Side-chain swaps in a minibinder against an alphaproteobacterial DNA-binding protein

The target, a DNA-binding protein from Alphaproteobacteria or possibly one domain of it, had the sequence MNDFSQIPPVYAGIFTADKPPSLIGGQCTSCGAHHFPKPDICPDCLSEVRGADFGQSATIYSVTTVRTRAPLGLPSPYSVALVDLEDVPCRIFALMDPEQAGSFSIGQRVSLHVAPIGVNNEQKACLRPYFSADK

The starting binder, 80 residues long, had the sequence GKMSAREKVKKYLEKFIDKLEKSKSKYAKLLAPIFKEMLDYINTHDVSEKNAKKIAKEAFKMYQSFFIFFFSGDDDDDDQ

The site combined strand residues of the target, including Y78, F93, R128 and P129, with loops around Y11, F36 to L46, and N121. The binder met it mainly through helix 3, with a contribution from helix 1. All structures and effects described here were computed, and none was measured. Each mutant was built on the best design so far, the current lead, and compared with it.

The first swap, A56R, replaced a helix 3 alanine that grazed target I41 and L46. Carrying it, the binder was predicted to interact more weakly than the current lead. No reliable pose emerged, perhaps because arginine was too large and polar for this spot.

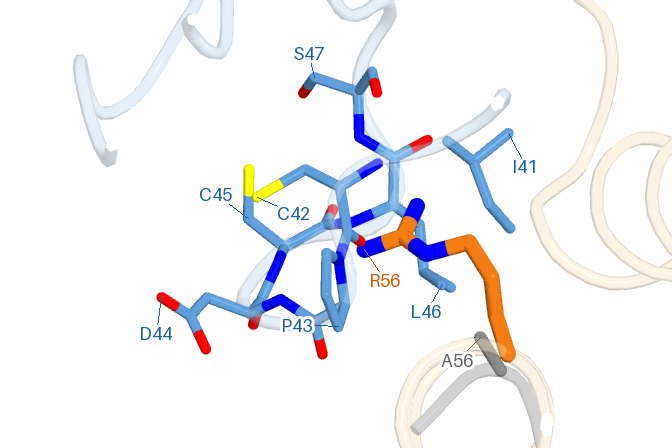
A56R laid onto the earlier pose near target I41, P43 and L46, with the old side chain gray, the new one orange and target residues blue. The close-ups each come from a single predicted structure, whose polar contacts are dashed; a bond that most other predictions lack is treated as absent in the text.

K53M changed a helix 3 lysine that rested on target C45 and L46. With this swap, predicted binding went down, and the binder could not be placed with confidence. Methionine keeps much of lysine's reach, so the missing polar tip may have mattered.

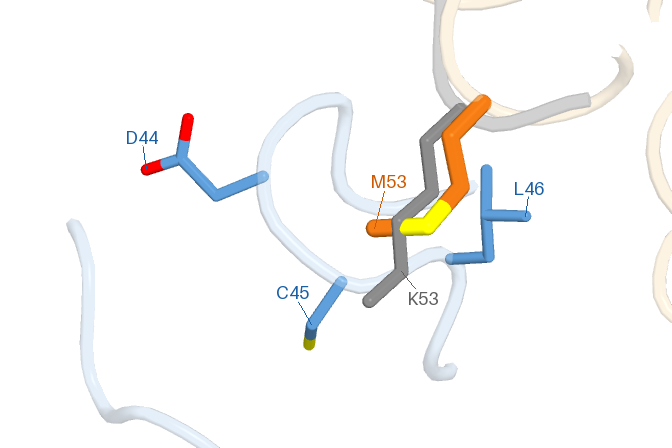
K53M beside target D44, C45 and L46.

Y12H/F67Q/F70H altered three aromatic residues. In helix 1, Y12 lay against target D40 and I41. In helix 3, F67 nestled among target Y11, I14, F36 and P37, while F70 met target N121 and made a backbone hydrogen bond to R128. The calculations suggested poorer binding and gave no dependable pose. Polar glutamine seemed ill suited to the hydrophobic surroundings of F67, though its effect was not isolated.

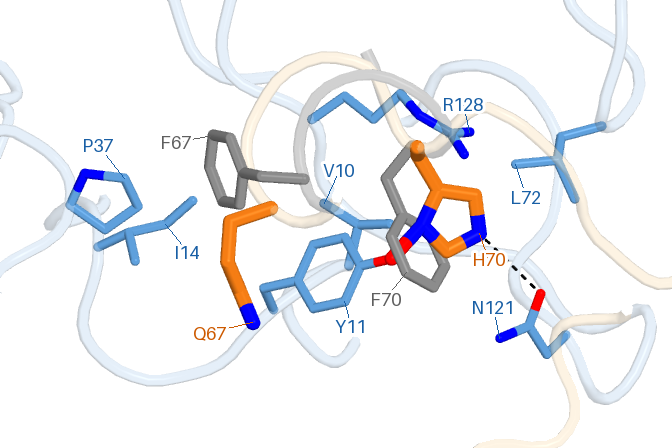
F67Q and F70H with target Y11, I14, P37, N121 and R128.

V9A/K53V/F67W changed V9, a helix 1 residue that brushed target I41 and L46, along with K53 and F67, whose contacts were as above. In models of the complex, this mutant bound less favorably than the current lead, and its position was uncertain. Tryptophan may have crowded its neighbors, or the shorter side chains may have left gaps near target L46.

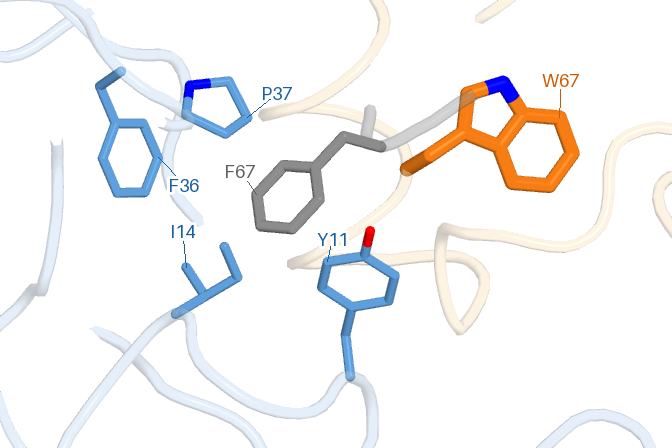
F67W among target Y11, I14, F36 and P37.

K24R/F67M/D75Y combined a swap in the same hydrophobic cluster with two in the binder's loops, where K24 lightly touched target N121 and E122, and D75 skimmed P71. Predicted affinity fell, with no trustworthy pose. Flexible methionine may have been a poor substitute for a flat ring, although the loop swaps could also have contributed.

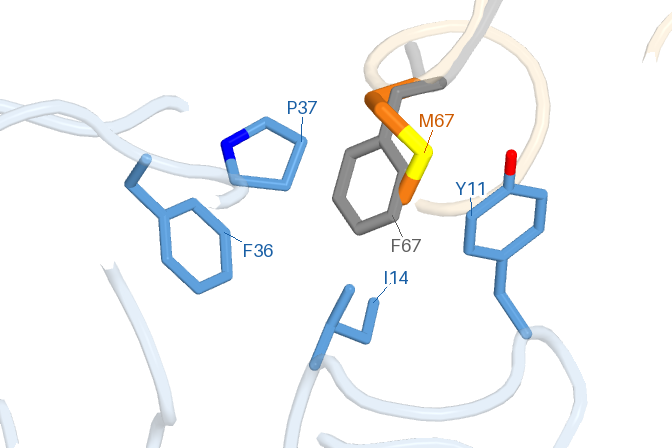
F67M among target Y11, I14, F36 and P37.

S23G/F66G/F70S shortened loop residue S23, which grazed target N121, together with F66, which leaned on target Y11, and F70, next to target N121 and R128. In the predictions, this looked like neither a gain nor a loss. The glycines made no lasting contact, and S70 only brushed target L72, N121 and R128. Both rings thus seemed dispensable in this combination, which was not carried forward.

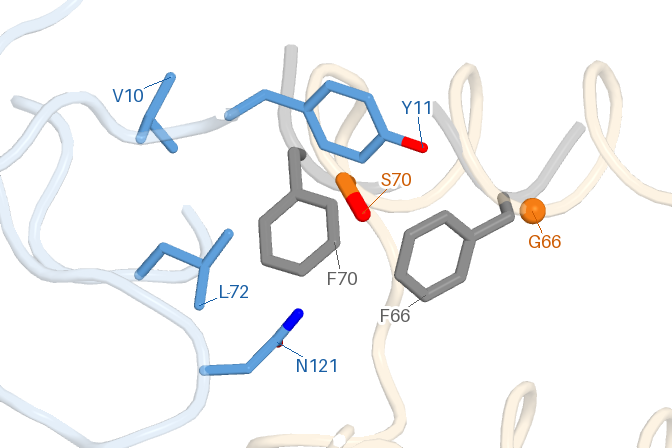
F70S and F66G near target V10, Y11, L72 and N121.

Y12Q/F60G/Y63W changed Y12, beside target D40 and I41, and two helix 3 residues. F60 covered target P39 and P43, while Y63 hydrogen-bonded to target Y11 and lay on P37. With these swaps, the binder formed a weaker predicted interaction than the current lead and had no settled pose. Stripping rings from positions 12 and 60 could have uncovered the target loop, but the three effects could not be separated.

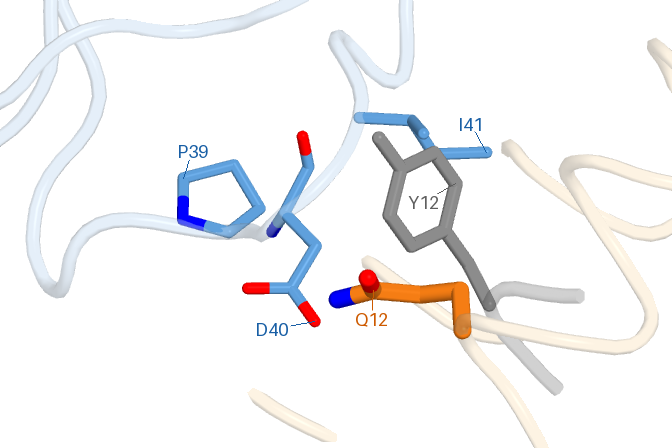
Y12Q beside target P39, D40 and I41.

F67V/I68A/S72G trimmed F67 in its cluster and two helix 3 residues resting on target F93, I68 and S72, the latter also making a backbone hydrogen bond to target Y78. When these swaps were made, expected binding dropped. The placement was unreliable, possibly because too much nonpolar surface was lost at once.

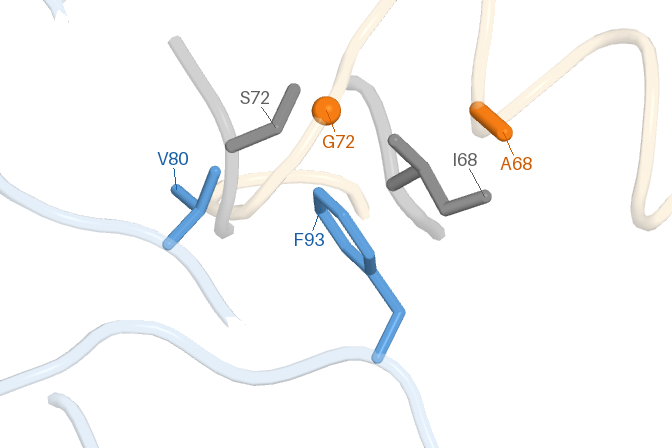
I68A and S72G laid onto the earlier pose beside target V80 and F93.

F60L replaced only the ring over target P39 and P43. The computation pointed to poorer binding, with no convincing pose. Since leucine is also hydrophobic, shape probably counted here, as flat rings stack well against proline.

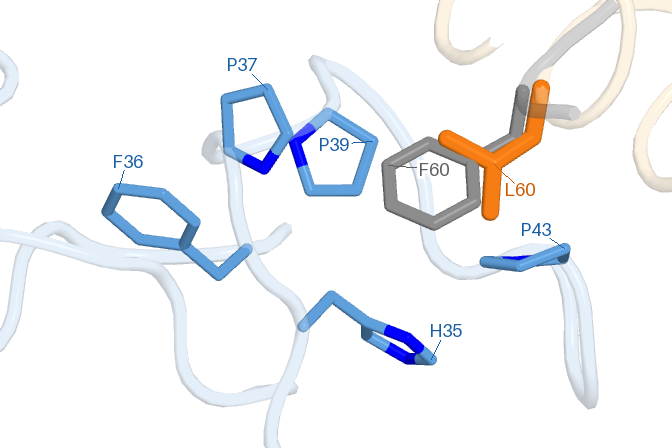
F60L near target H35, P39 and P43.

S72A removed the hydroxyl from the serine that adjoined target F93 and bonded through its backbone to Y78. In the modelled complex, this mutant bound more favorably and became the current lead. A72 only skimmed target P71 and Y78, so the contacts did not explain the gain. Alanine's preference for helices may have helped.

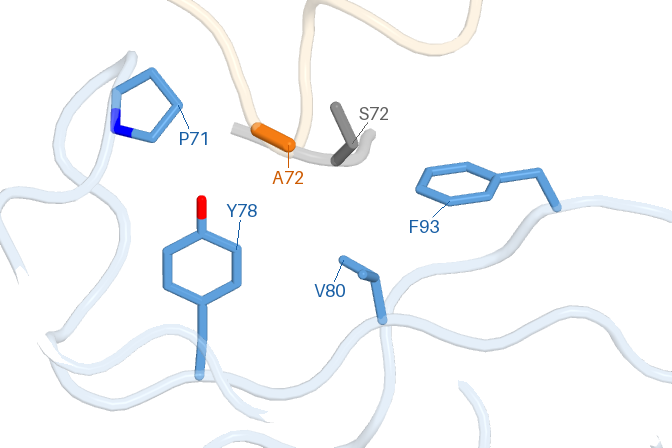
S72A with target P71, Y78, V80 and F93.

F69Y added a hydroxyl to a helix 3 residue with no persistent target contact. Predicted affinity stayed about the same. The tyrosine likewise made no lasting contact, which probably accounted for the result, and the current lead was retained.

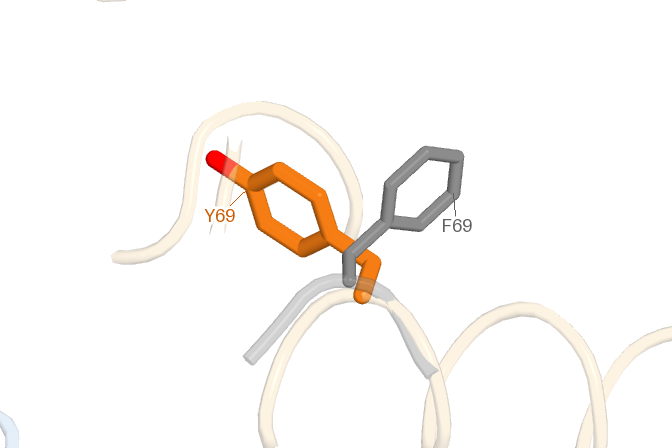
F69Y, with no target residue close enough to be drawn.

K53Y/A56G/D79Q changed K53, on target C45 and L46, A56, which now grazed target P43 and L46, and D79, a tail residue without stable contact. In the predictions, this looked like a large step backward, and no credible pose was found. A bulky ring at 53 or a helix-loosening glycine at 56 might have been responsible.

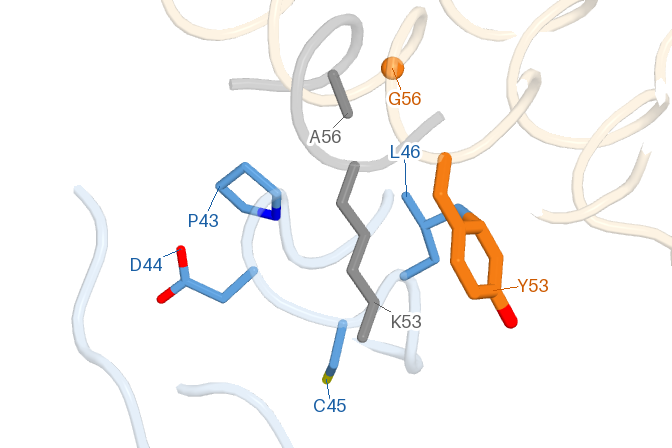
K53Y and A56G beside target P43, D44, C45 and L46.

I68A/F69Y/F71I altered I68, against target F93, the uninvolved F69, and F71, which in the current lead only skirted target L74, F93, L95 and R128. Carrying these swaps, the binder formed a stronger predicted interaction and became the current lead. A68 still met target F93, Y69 brushed L72, and I71 sat against P129 with a backbone hydrogen bond to R128. Since F69Y alone had changed little, the smaller side chains at 68 and 71 may have let the helix seat more closely, though neither could be credited separately.

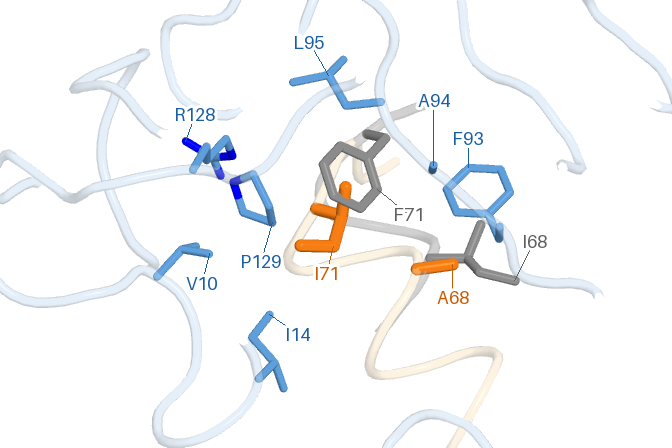
F71I and I68A near target F93, L95, R128 and P129, with the old binder laid onto the new pose.

Q64F replaced a helix 3 glutamine that hydrogen-bonded to the backbone of target F36. With this swap, predicted binding went down sharply. F64 reached target F93 but could not make the hydrogen bond, suggesting that the polar anchor was worth more than the added hydrophobic contact.

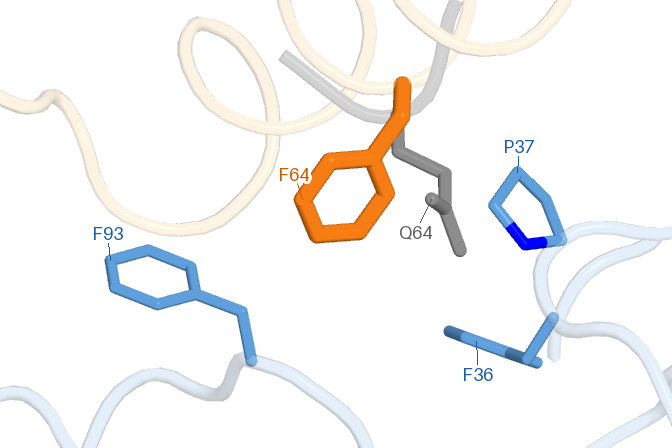
Q64F with target F36, P37 and F93.

F70N changed the ring that now lay against target Y11 and N121, at a position bonded through its backbone to R128. The calculations suggested better binding, and this mutant became the current lead. N70 kept those contacts and added a hydrogen bond to target N121, the likely benefit of pairing two amides. Elsewhere, binder Y63 gained a hydrogen bond to the backbone of target K38, binder F66 met target Y11, and binder I71 reached target F93.

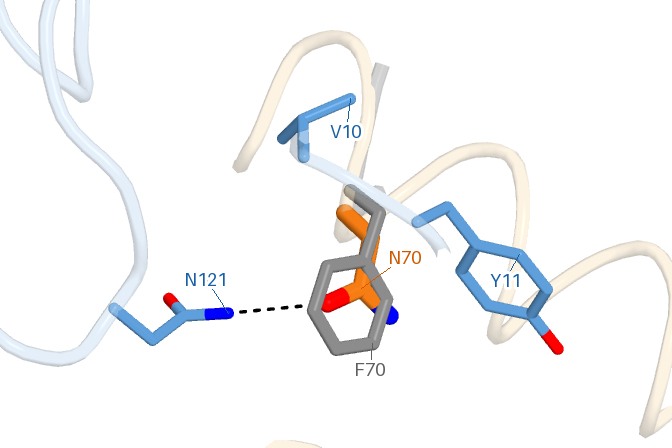
F70N beside target V10, Y11 and N121.

E49K/F60H/Y63V changed three helix 3 residues. E49 had no regular contact, F60 covered target H35, P39 and P43, and Y63 lay on target P37 while bonding to the K38 backbone. In the models, this mutant bound more favorably and became the current lead. K49 grazed target L46, V63 brushed Y11, and H60 stayed on both prolines, while binder F67 gained contact with target F93. Histidine preserved the flat ring that leucine and glycine lacked, which may explain its tolerance, but the source of the gain was unresolved.

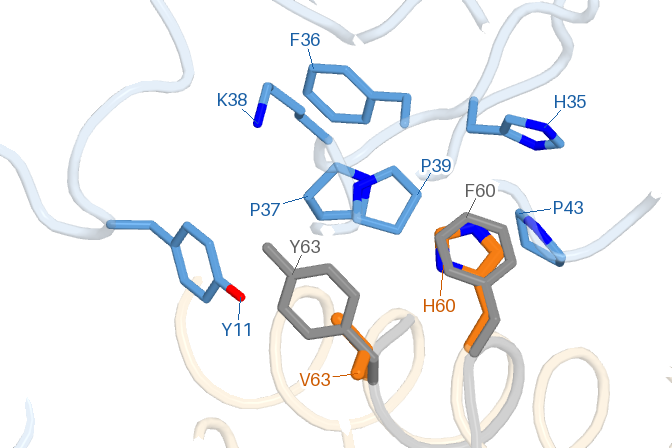
F60H and Y63V with target Y11, H35, P37, K38, P39 and P43.

S25Q/K53N/D77W altered loop residue S25, against target N121, K53, now along target D44, C45 and L46, and the uninvolved tail residue D77. Predicted affinity was essentially unchanged, so the current lead stood. Q25 hydrogen-bonded to target N121, N53 bonded to the D44 backbone while still meeting L46, and W77 found no steady partner. Binder K24 lost its contact with target E122, which may have offset the new bonds.

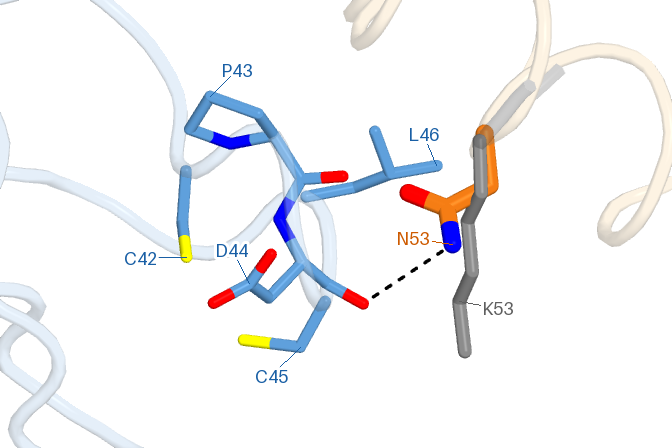
K53N beside target P43, D44, C45 and L46.

D76L replaced a tail aspartate with no lasting target contact. By prediction, it looked like an even trade and was not kept. L76 lay against target V80 and F93, but holding a flexible tail in place may have cost as much as the contact returned.

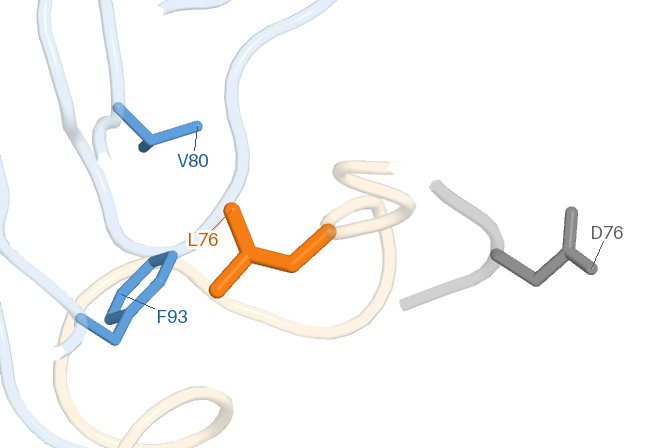
D76L near target V80 and F93, with the old binder laid onto the new pose.

The best design overall carried E49K/F60H/Y63V/I68A/F69Y/F70N/F71I/S72A. It was predicted to bind far better than the starting binder, with a confidently modelled interface, and its sequence was GKMSAREKVKKYLEKFIDKLEKSKSKYAKLLAPIFKEMLDYINTHDVSKKNAKKIAKEAHKMVQSFFAYNIAGDDDDDDQ

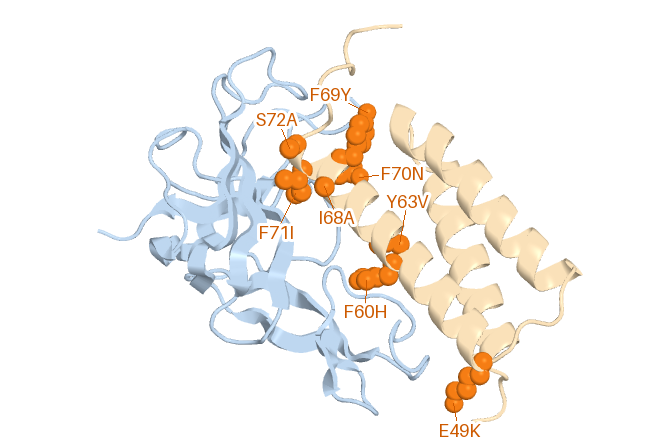
The final complex, with the target pale blue, the binder pale orange and side chains that differ from the start as orange spheres.

Taken together, the predictions favored a hydrophobic center with polar anchors beside it. Binder F67 filled the space among target Y11, I14, F36, P37 and F93, and every mutant replacing it fared worse, though always with other swaps present. Binder Q64 and N70 supplied amides for hydrogen bonds to the target F36 backbone and N121, respectively. A flat ring at binder position 60 suited target P39 and P43. Alanines at 68 and 72 and isoleucine at 71 suited the strand surface around target F93, L95 and P129. At the other end of the site, the best design kept Y12 against target P39 to I41, a salt bridge from K15 to target D40, and K8, V9 and K53 around target L46.

The predictions argued against arginine in place of the small A56, leucine at 60 and phenylalanine at 64. At 53, they appeared to prefer a polar tip, lysine or asparagine, to a hydrophobic side chain. Hydrophobic swaps in the binder's acidic tail brought no predicted benefit.